Designing a minibinder against a putative pterin-4-alpha-carbinolamine dehydratase

The target is a putative pterin-4-alpha-carbinolamine dehydratase from Actinomycetota.

Target sequence: MQDRLLDTSELEEIISKFPKWEYREKSLKQDFMFSDFSEAFEFMVQVSEIAEDLNHHPDWSNSWNKVSISISTHSAGGLTALDLKFVEKVESLPGI

Starting binder, 71 residues: GRTYTYAMALSVNPDGRFDIRVTETDDDDPDDTETWTRTLPFKRDHGNVSVTVSVVDGHPSIVIRRYRRDQ

This is the structural model for those sequences.
């Protein structure tokens, strides 16, 4: 099955539903802030579990109490339903 | 306030997953040292990812990139 790029209506729906995620550079991006590094690190472990479950990994980084995530489907050159699923699962994590 | 010194280590275990170890030491009390380790739940070869750990300006930093072959 070839990945289909999300259309404008679908992108607008995602942005409305998840307003903390930015559509930029054909990716969905968000910065997450925590009280300390330990909490940021635990979040990264939880997100890693999502990425492995979906077999779909973001580009991301941590600095101190901050985690920056950028998700896209590189083979499709933009966003697909898989990127949406990733965002939905991250938004469903406890304390998010 | 109190300040801390961090040390970070990265290894790839035999099953191909990344282990990240973090040591936090209270600068005013070197006996107050805490170490913890987490195994990231993905394999390096499965996800085409790179993991870099470092301490930048005294703060832990972890970078995970998904990479592709250059054209």
């Amino acid at each position: 099955m070839q990945d289909r790029l999300l259309d404008t209506s679908e992108l607008e729906e995602i942005i409305s539903k998840f307003p903390k995620w930015e559509y930029r550079e054909k990716s969905l991006k968000q910065d997450f802030m925590f009280s300390d590094f330990s909490e940021a690190f635990e979040f990264m472990v939880q997100v890693s579990e999502i990425a492995e479950d979906l077999n779909h990994h973001p580009d991301w980084s941590n600095s101190w109490n901050k985690v920056s995530i950028s998700i896209s489907t590189h083979s499709a050159g933009g966003l697909t339903a898989l990127d949406l699923k990733f965002v939905e699962k991250v938004e469903s994590l406890p304390g998010i | 306030g109190r300040t801390y010194t961090y040390a970070m280590a990265l290894s790839v275990n035999p099953d191909g997953r990344f282990d990240i170890r973090v040591t936090e030491t209270d600068d005013d009390d070197p006996d107050d040292t805490e170490t913890w380790t987490r195994t990231l739940p993905f394999k390096r070869d499965h996800g085409n990812v790179s993991v870099t750990v470092s301490v930048v300006d005294g703060h832990p930093s972890i970078v995970i990139r998904r990479y592709r072959r250059d054209q």

The target's site combines a helical face, running from Phe37 to Glu52, a loop around His57, and a strand from Asp59 to Ser63, followed by Trp64. The binder's fifth strand pairs with that strand. Structures and binding changes alike come from computational prediction, not measurement. Every mutation is in the binder, and each mutant is compared with the baseline, the best design so far.

1. Binder loop residue Lys43 grazes target Glu52, and His59, in strand five, rests against target Trp64. Would K43P/H59K mature affinity? No, predicted affinity stays flat. Both replacements keep those contacts, although binder Phe42 slips away from target Ser48.

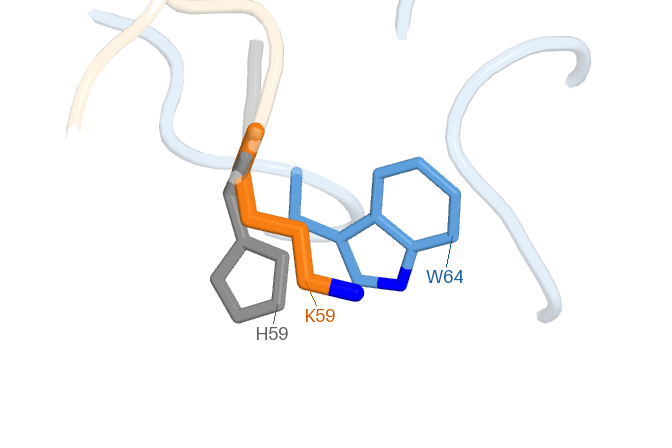
H59K beside target Trp64, with the old side chain gray, the new one orange and target residues blue. In every panel, a dashed line is a polar contact in that particular model; some don't hold up in repeat predictions, and the text doesn't count them.

2. What is your verdict on K43R alone, at that same light contact with target Glu52: help, hindrance or neither? Neither, really, in the prediction. Arginine keeps the positive charge and stays just as peripheral.

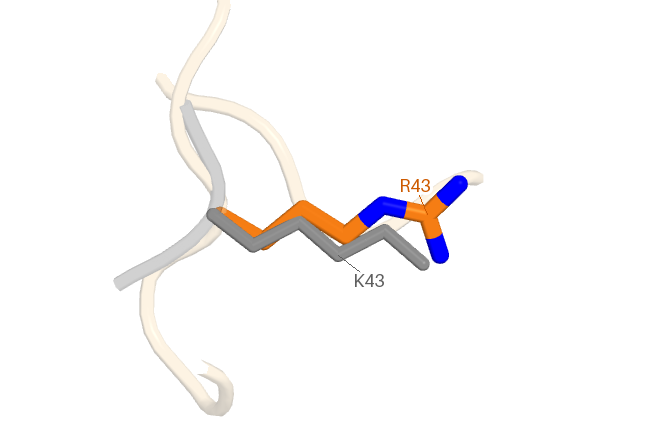
K43R, with no target residue near enough to draw.

3. Besides Lys43, the binder's loop offers target Glu52 a hydrogen bond from His46. If K43F/H46R were the only difference, would binding remain the same? No, it is predicted to increase, and this becomes the baseline. Neither new side chain touches the target steadily, so the contacts leave the gain unexplained.

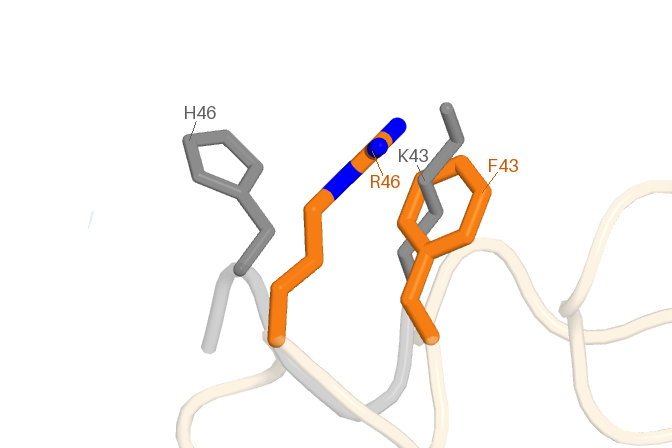
K43F/H46R, with the old binder laid onto the new pose and no target residue near enough to draw.

4. Binder loop residue Asn48 brushes target Asn55 and His57, while Arg69 has no steady partner. True or false: N48T/R69K would outperform the baseline? False, it is predicted to fall far short. The binder cannot be placed reliably, which such slight contacts do not explain.

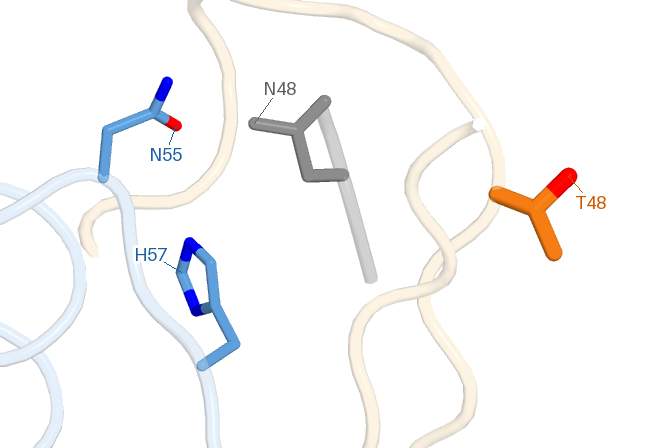
N48T laid onto the earlier pose, near target Asn55 and His57.

5. In the binder's loops, Phe42 lies against target Ser48, Glu52 and His57, and Arg68 skims target His74. Is F42W/R68K affinity-maturing? No, computed affinity holds level. Tryptophan keeps those neighbors, reaches target Trp60 and hydrogen-bonds to the Ser48 backbone, while Lys68 has no steady contact. More contact need not mean a better design.

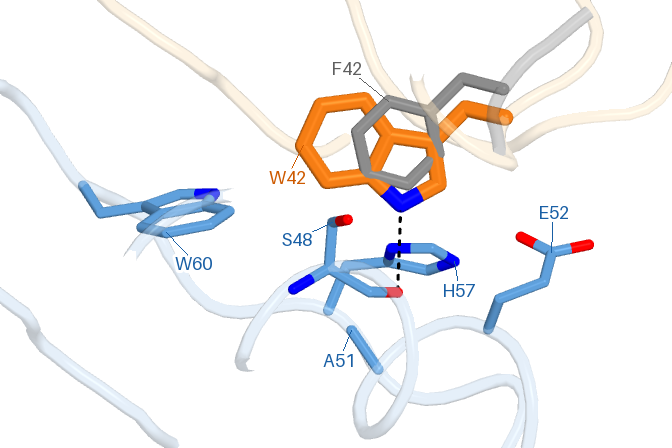
F42W among target Ser48, Ala51, Glu52, His57 and Trp60.

6. Binder Ile62, in strand five, nestles against target Phe37, Phe41 and Met44 and pairs its backbone with target Asn62. Does I62E help, hinder or do neither? It is a large predicted hindrance. No dependable pose emerges, probably because burying a carboxylate among hydrophobic side chains strips away its water without compensation.

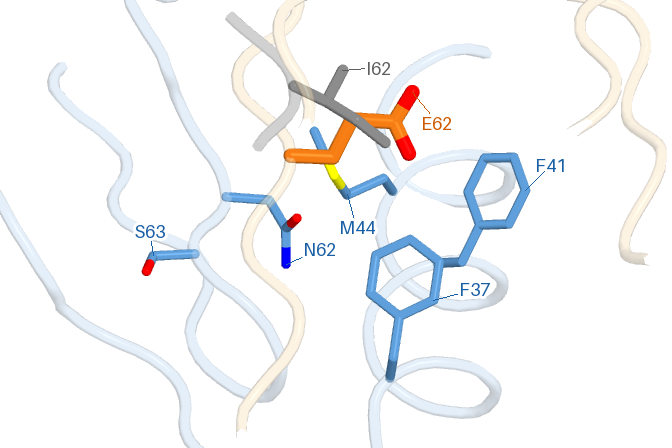
I62E laid onto the earlier pose, near target Phe37, Phe41, Met44 and Asn62.

7. Next door, binder Val63 only grazes target Trp60 and Ser61. With V63I alone, would binding stay the same? Yes, as modelled. Isoleucine is another branched residue suited to strands, and its contact remains equally faint.

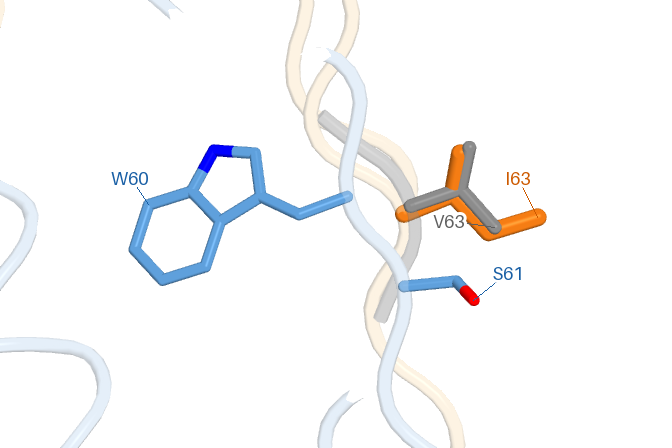
V63I beside target Trp60 and Ser61.

8. Binder Ile20, in strand two, and Arg38, in strand three, both lean on target Phe41; Arg38 also meets target Val45 and forms a salt bridge with target Glu42. True or false: I20M/R38K beats the baseline? False, it is predicted to do far worse. Its placement is uncertain. Both swaps preserve chemical character, so shape may matter here, though either could be responsible.

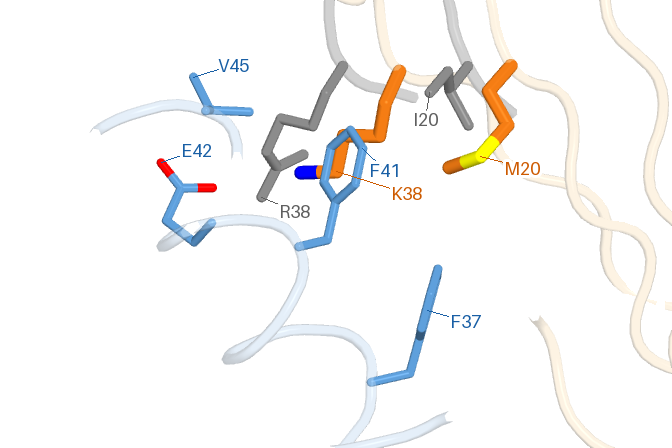
I20M/R38K near target Phe37, Phe41, Glu42 and Val45.

9. Binder Val49, in strand four, touches target His57. Pro60, in strand five, sits against target Phe37 and Trp64, with a backbone hydrogen bond to the latter. Would V49A/P60R mature affinity? No, predicted affinity erodes sharply. The model finds no convincing arrangement. Alanine may leave a gap, or a long, charged arginine may fit poorly by the aromatic rings.

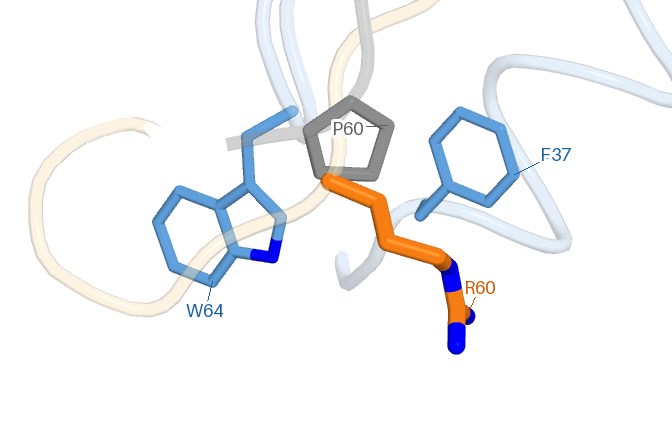
P60R near target Phe37 and Trp64.

10. How would you judge R38N/I62D, which replaces the binder's salt bridge partner for target Glu42 and its isoleucine against target Phe37, Phe41 and Met44? A severe hindrance, by prediction. No trustworthy pose results. Aspartate plausibly shares glutamate's burial problem, but losing the arginine could also contribute.

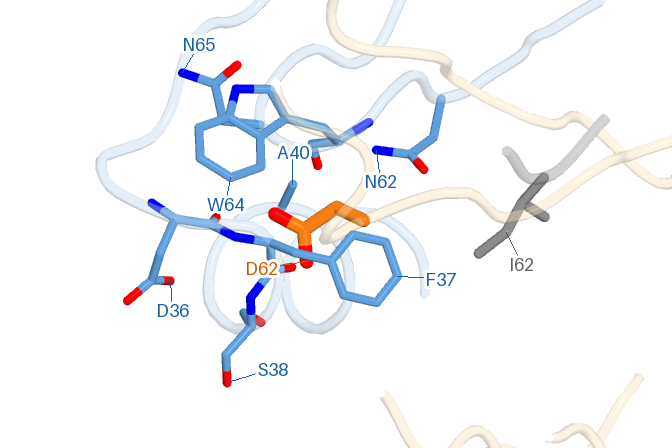
I62D laid onto the earlier pose, with target residues including Phe37, Asn62 and Trp64.

11. Suppose I62L/R69M swaps that same isoleucine for its isomer and replaces the binder's unengaged Arg69. Would binding hold steady? No, it is expected to decrease. Leu62 keeps target Phe41, Met44 and the backbone pairing but loses Phe37, and Met69 stays unengaged. Isoleucine's branching may fit better, although the second mutation clouds that inference.

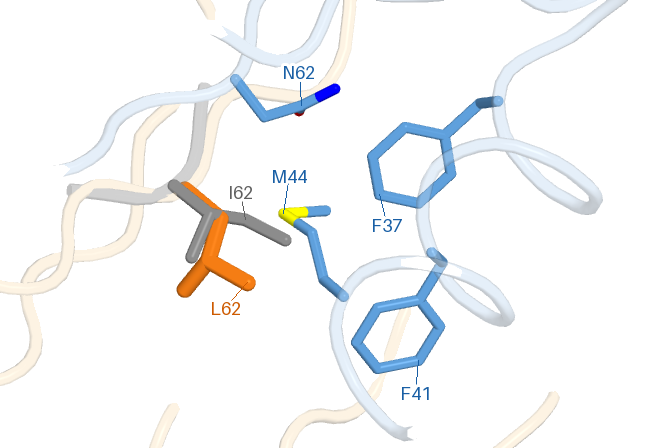
I62L among target Phe37, Phe41, Met44 and Asn62.

12. Binder Glu24, in strand two, makes no lasting target contact. True or false: E24R would outperform the baseline? True, in the prediction, and it is carried forward. Arginine makes no lasting contact either, but binder Trp36 now meets target Phe41, and binder Val63 settles against target Ser61. The effect seems indirect; perhaps the charge reversal suits this acidic target.

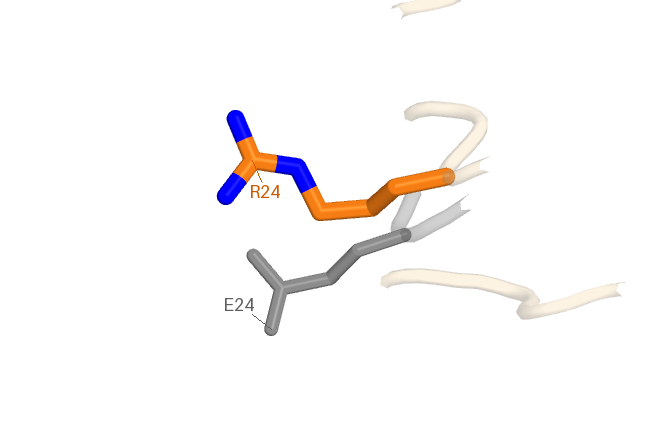
E24R, with no target residue near enough to draw.

13. Binder Ser61, in strand five, hydrogen-bonds to the backbone of target Asn62. Would S61D count as affinity-maturing? No, computed affinity drops steeply. The pose becomes unreliable. Aspartate cannot donate a hydrogen bond as serine's hydroxyl can, and its charge may disturb the paired strands.

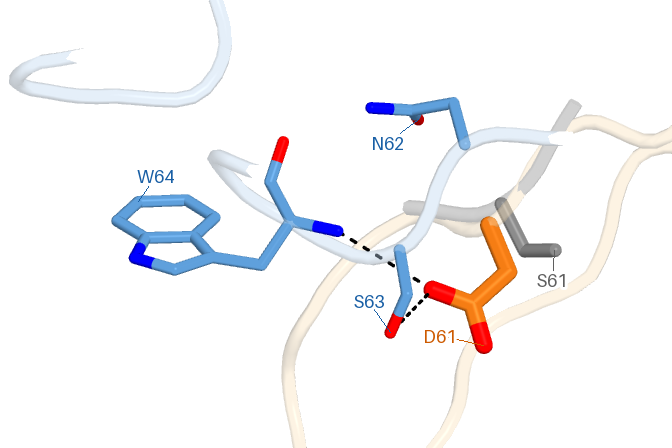
S61D near target Asn62, Ser63 and Trp64.

14. Return to binder Phe42, against target Ser48, Glu52 and His57, and the unengaged Arg69. Is F42Y/R69T a help, a hindrance or neither? A major predicted hindrance. The complex has no credible pose. Bulk alone is an unlikely cause, since tryptophan is tolerated. Tyrosine's hydroxyl may be awkward, but every mutant that changes Arg69 has also fared worse.

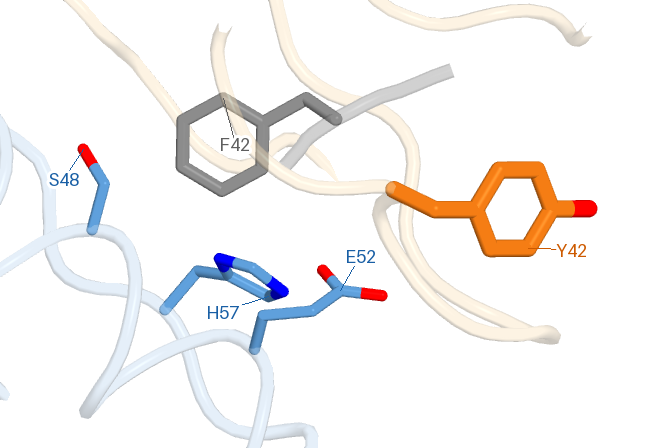
F42Y laid onto the earlier pose, near target Ser48, Glu52 and His57.

15. F42N/I62L alters both the binder's ring beside target Ser48, Glu52 and His57 and its isoleucine at the target's hydrophobic patch. Would binding be unchanged? No, it is predicted to fall greatly. The binder's position is left in doubt. Leu62 is already suspect, and a small, polar asparagine may give up useful packing.

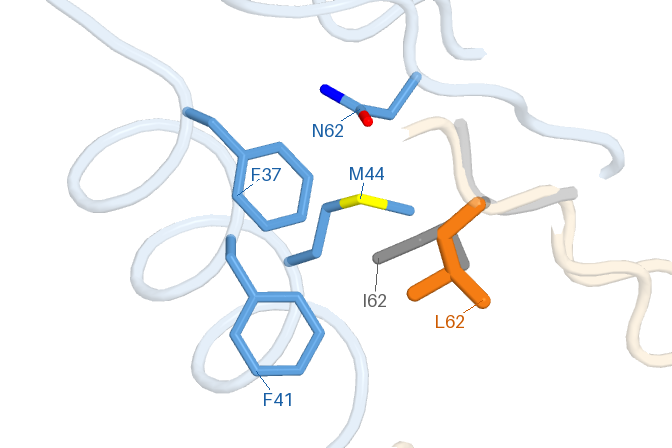
I62L near target Phe37, Phe41, Met44 and Asn62.

16. F42L/H59K replaces that same ring and the binder's histidine against target Trp64. True or false: it outperforms the baseline? True, by a wide predicted margin, and it becomes the baseline. Leu42 retains only target Ser48, and Lys59 keeps Trp64. Binder Leu40 gains target Phe41 and Met44, and Pro41 gains target Val45, while a few other contacts lapse. A smaller hydrophobe may let the loop settle onto the helix. H59K appeared in a neutral pair earlier, which hints at F42L without isolating it.

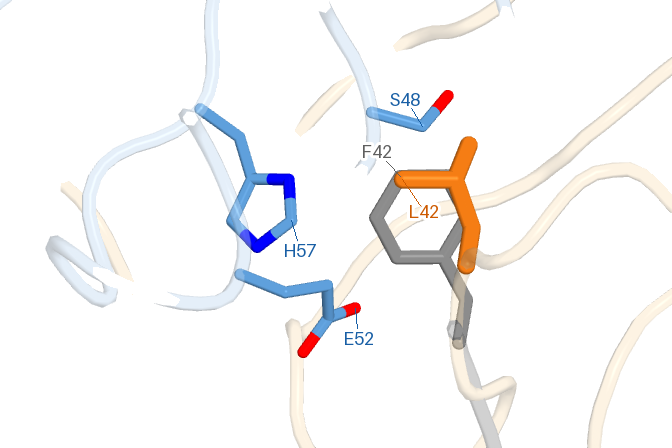
F42L beside target Ser48, Glu52 and His57.

17. In the binder's loop, Pro41 rests on target Val45, Ser48 and Glu49, while Gly47 brushes target Glu52 and His57. Would P41V/G47I mature affinity? No, it erodes predicted affinity badly. Val41 trades Val45 for Glu52 and gains a backbone hydrogen bond to Ser48. Ile47 meets His57, which binder Val49 loses, and binder Phe43 loses a backbone hydrogen bond it has acquired to Glu52. Proline's rigidity or glycine's freedom may be needed to shape this loop.

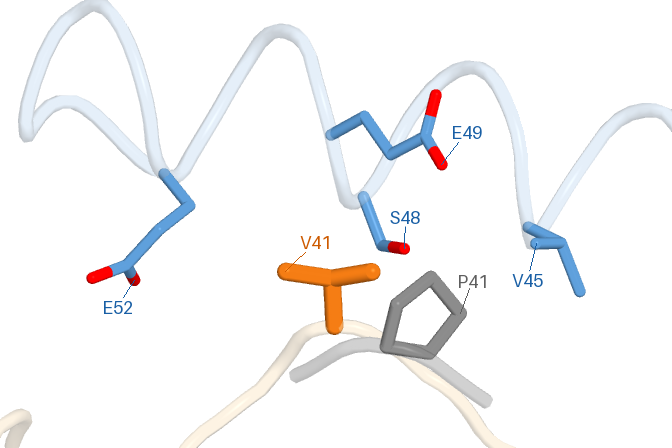
P41V near target Val45, Ser48, Glu49 and Glu52.

The best design is mutant 16, carrying E24R/F42L/K43F/H46R/H59K. It is predicted to bind far better than the start, with a confidently modelled interface.

Final sequence: GRTYTYAMALSVNPDGRFDIRVTRTDDDDPDDTETWTRTLPLFRDRGNVSVTVSVVDGKPSIVIRRYRRDQ

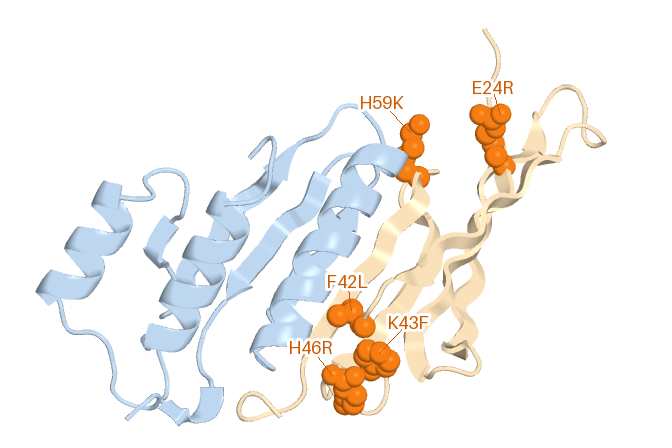
The final complex, with the target pale blue, the binder pale orange and side chains that differ from the start as orange spheres.

What does this target want? The predictions favor a binder strand paired through Pro60, Ile62 and Ile64 with target Trp64, Asn62 and Trp60, with a small hydroxyl side chain at binder position 61. They favor hydrophobic cover for target Phe37, Phe41 and Met44, supplied by binder Ile62, Ile20, Val22 and Leu40, with Arg38 alongside. In the binder's loop, the preferred combination sets Pro41 and Leu42 against the helix and Phe43 against target Glu52, while Val49 meets target His57 and Lys59 meets target Trp64. Away from direct contact, arginine beats glutamate at binder position 24.

The clearest thing to avoid is an acidic side chain at binder position 61 or 62. Replacing binder Ile20, Arg38, Pro41, Gly47, Asn48, Val49, Pro60 or Arg69 also looks risky, though that evidence comes only from paired mutations.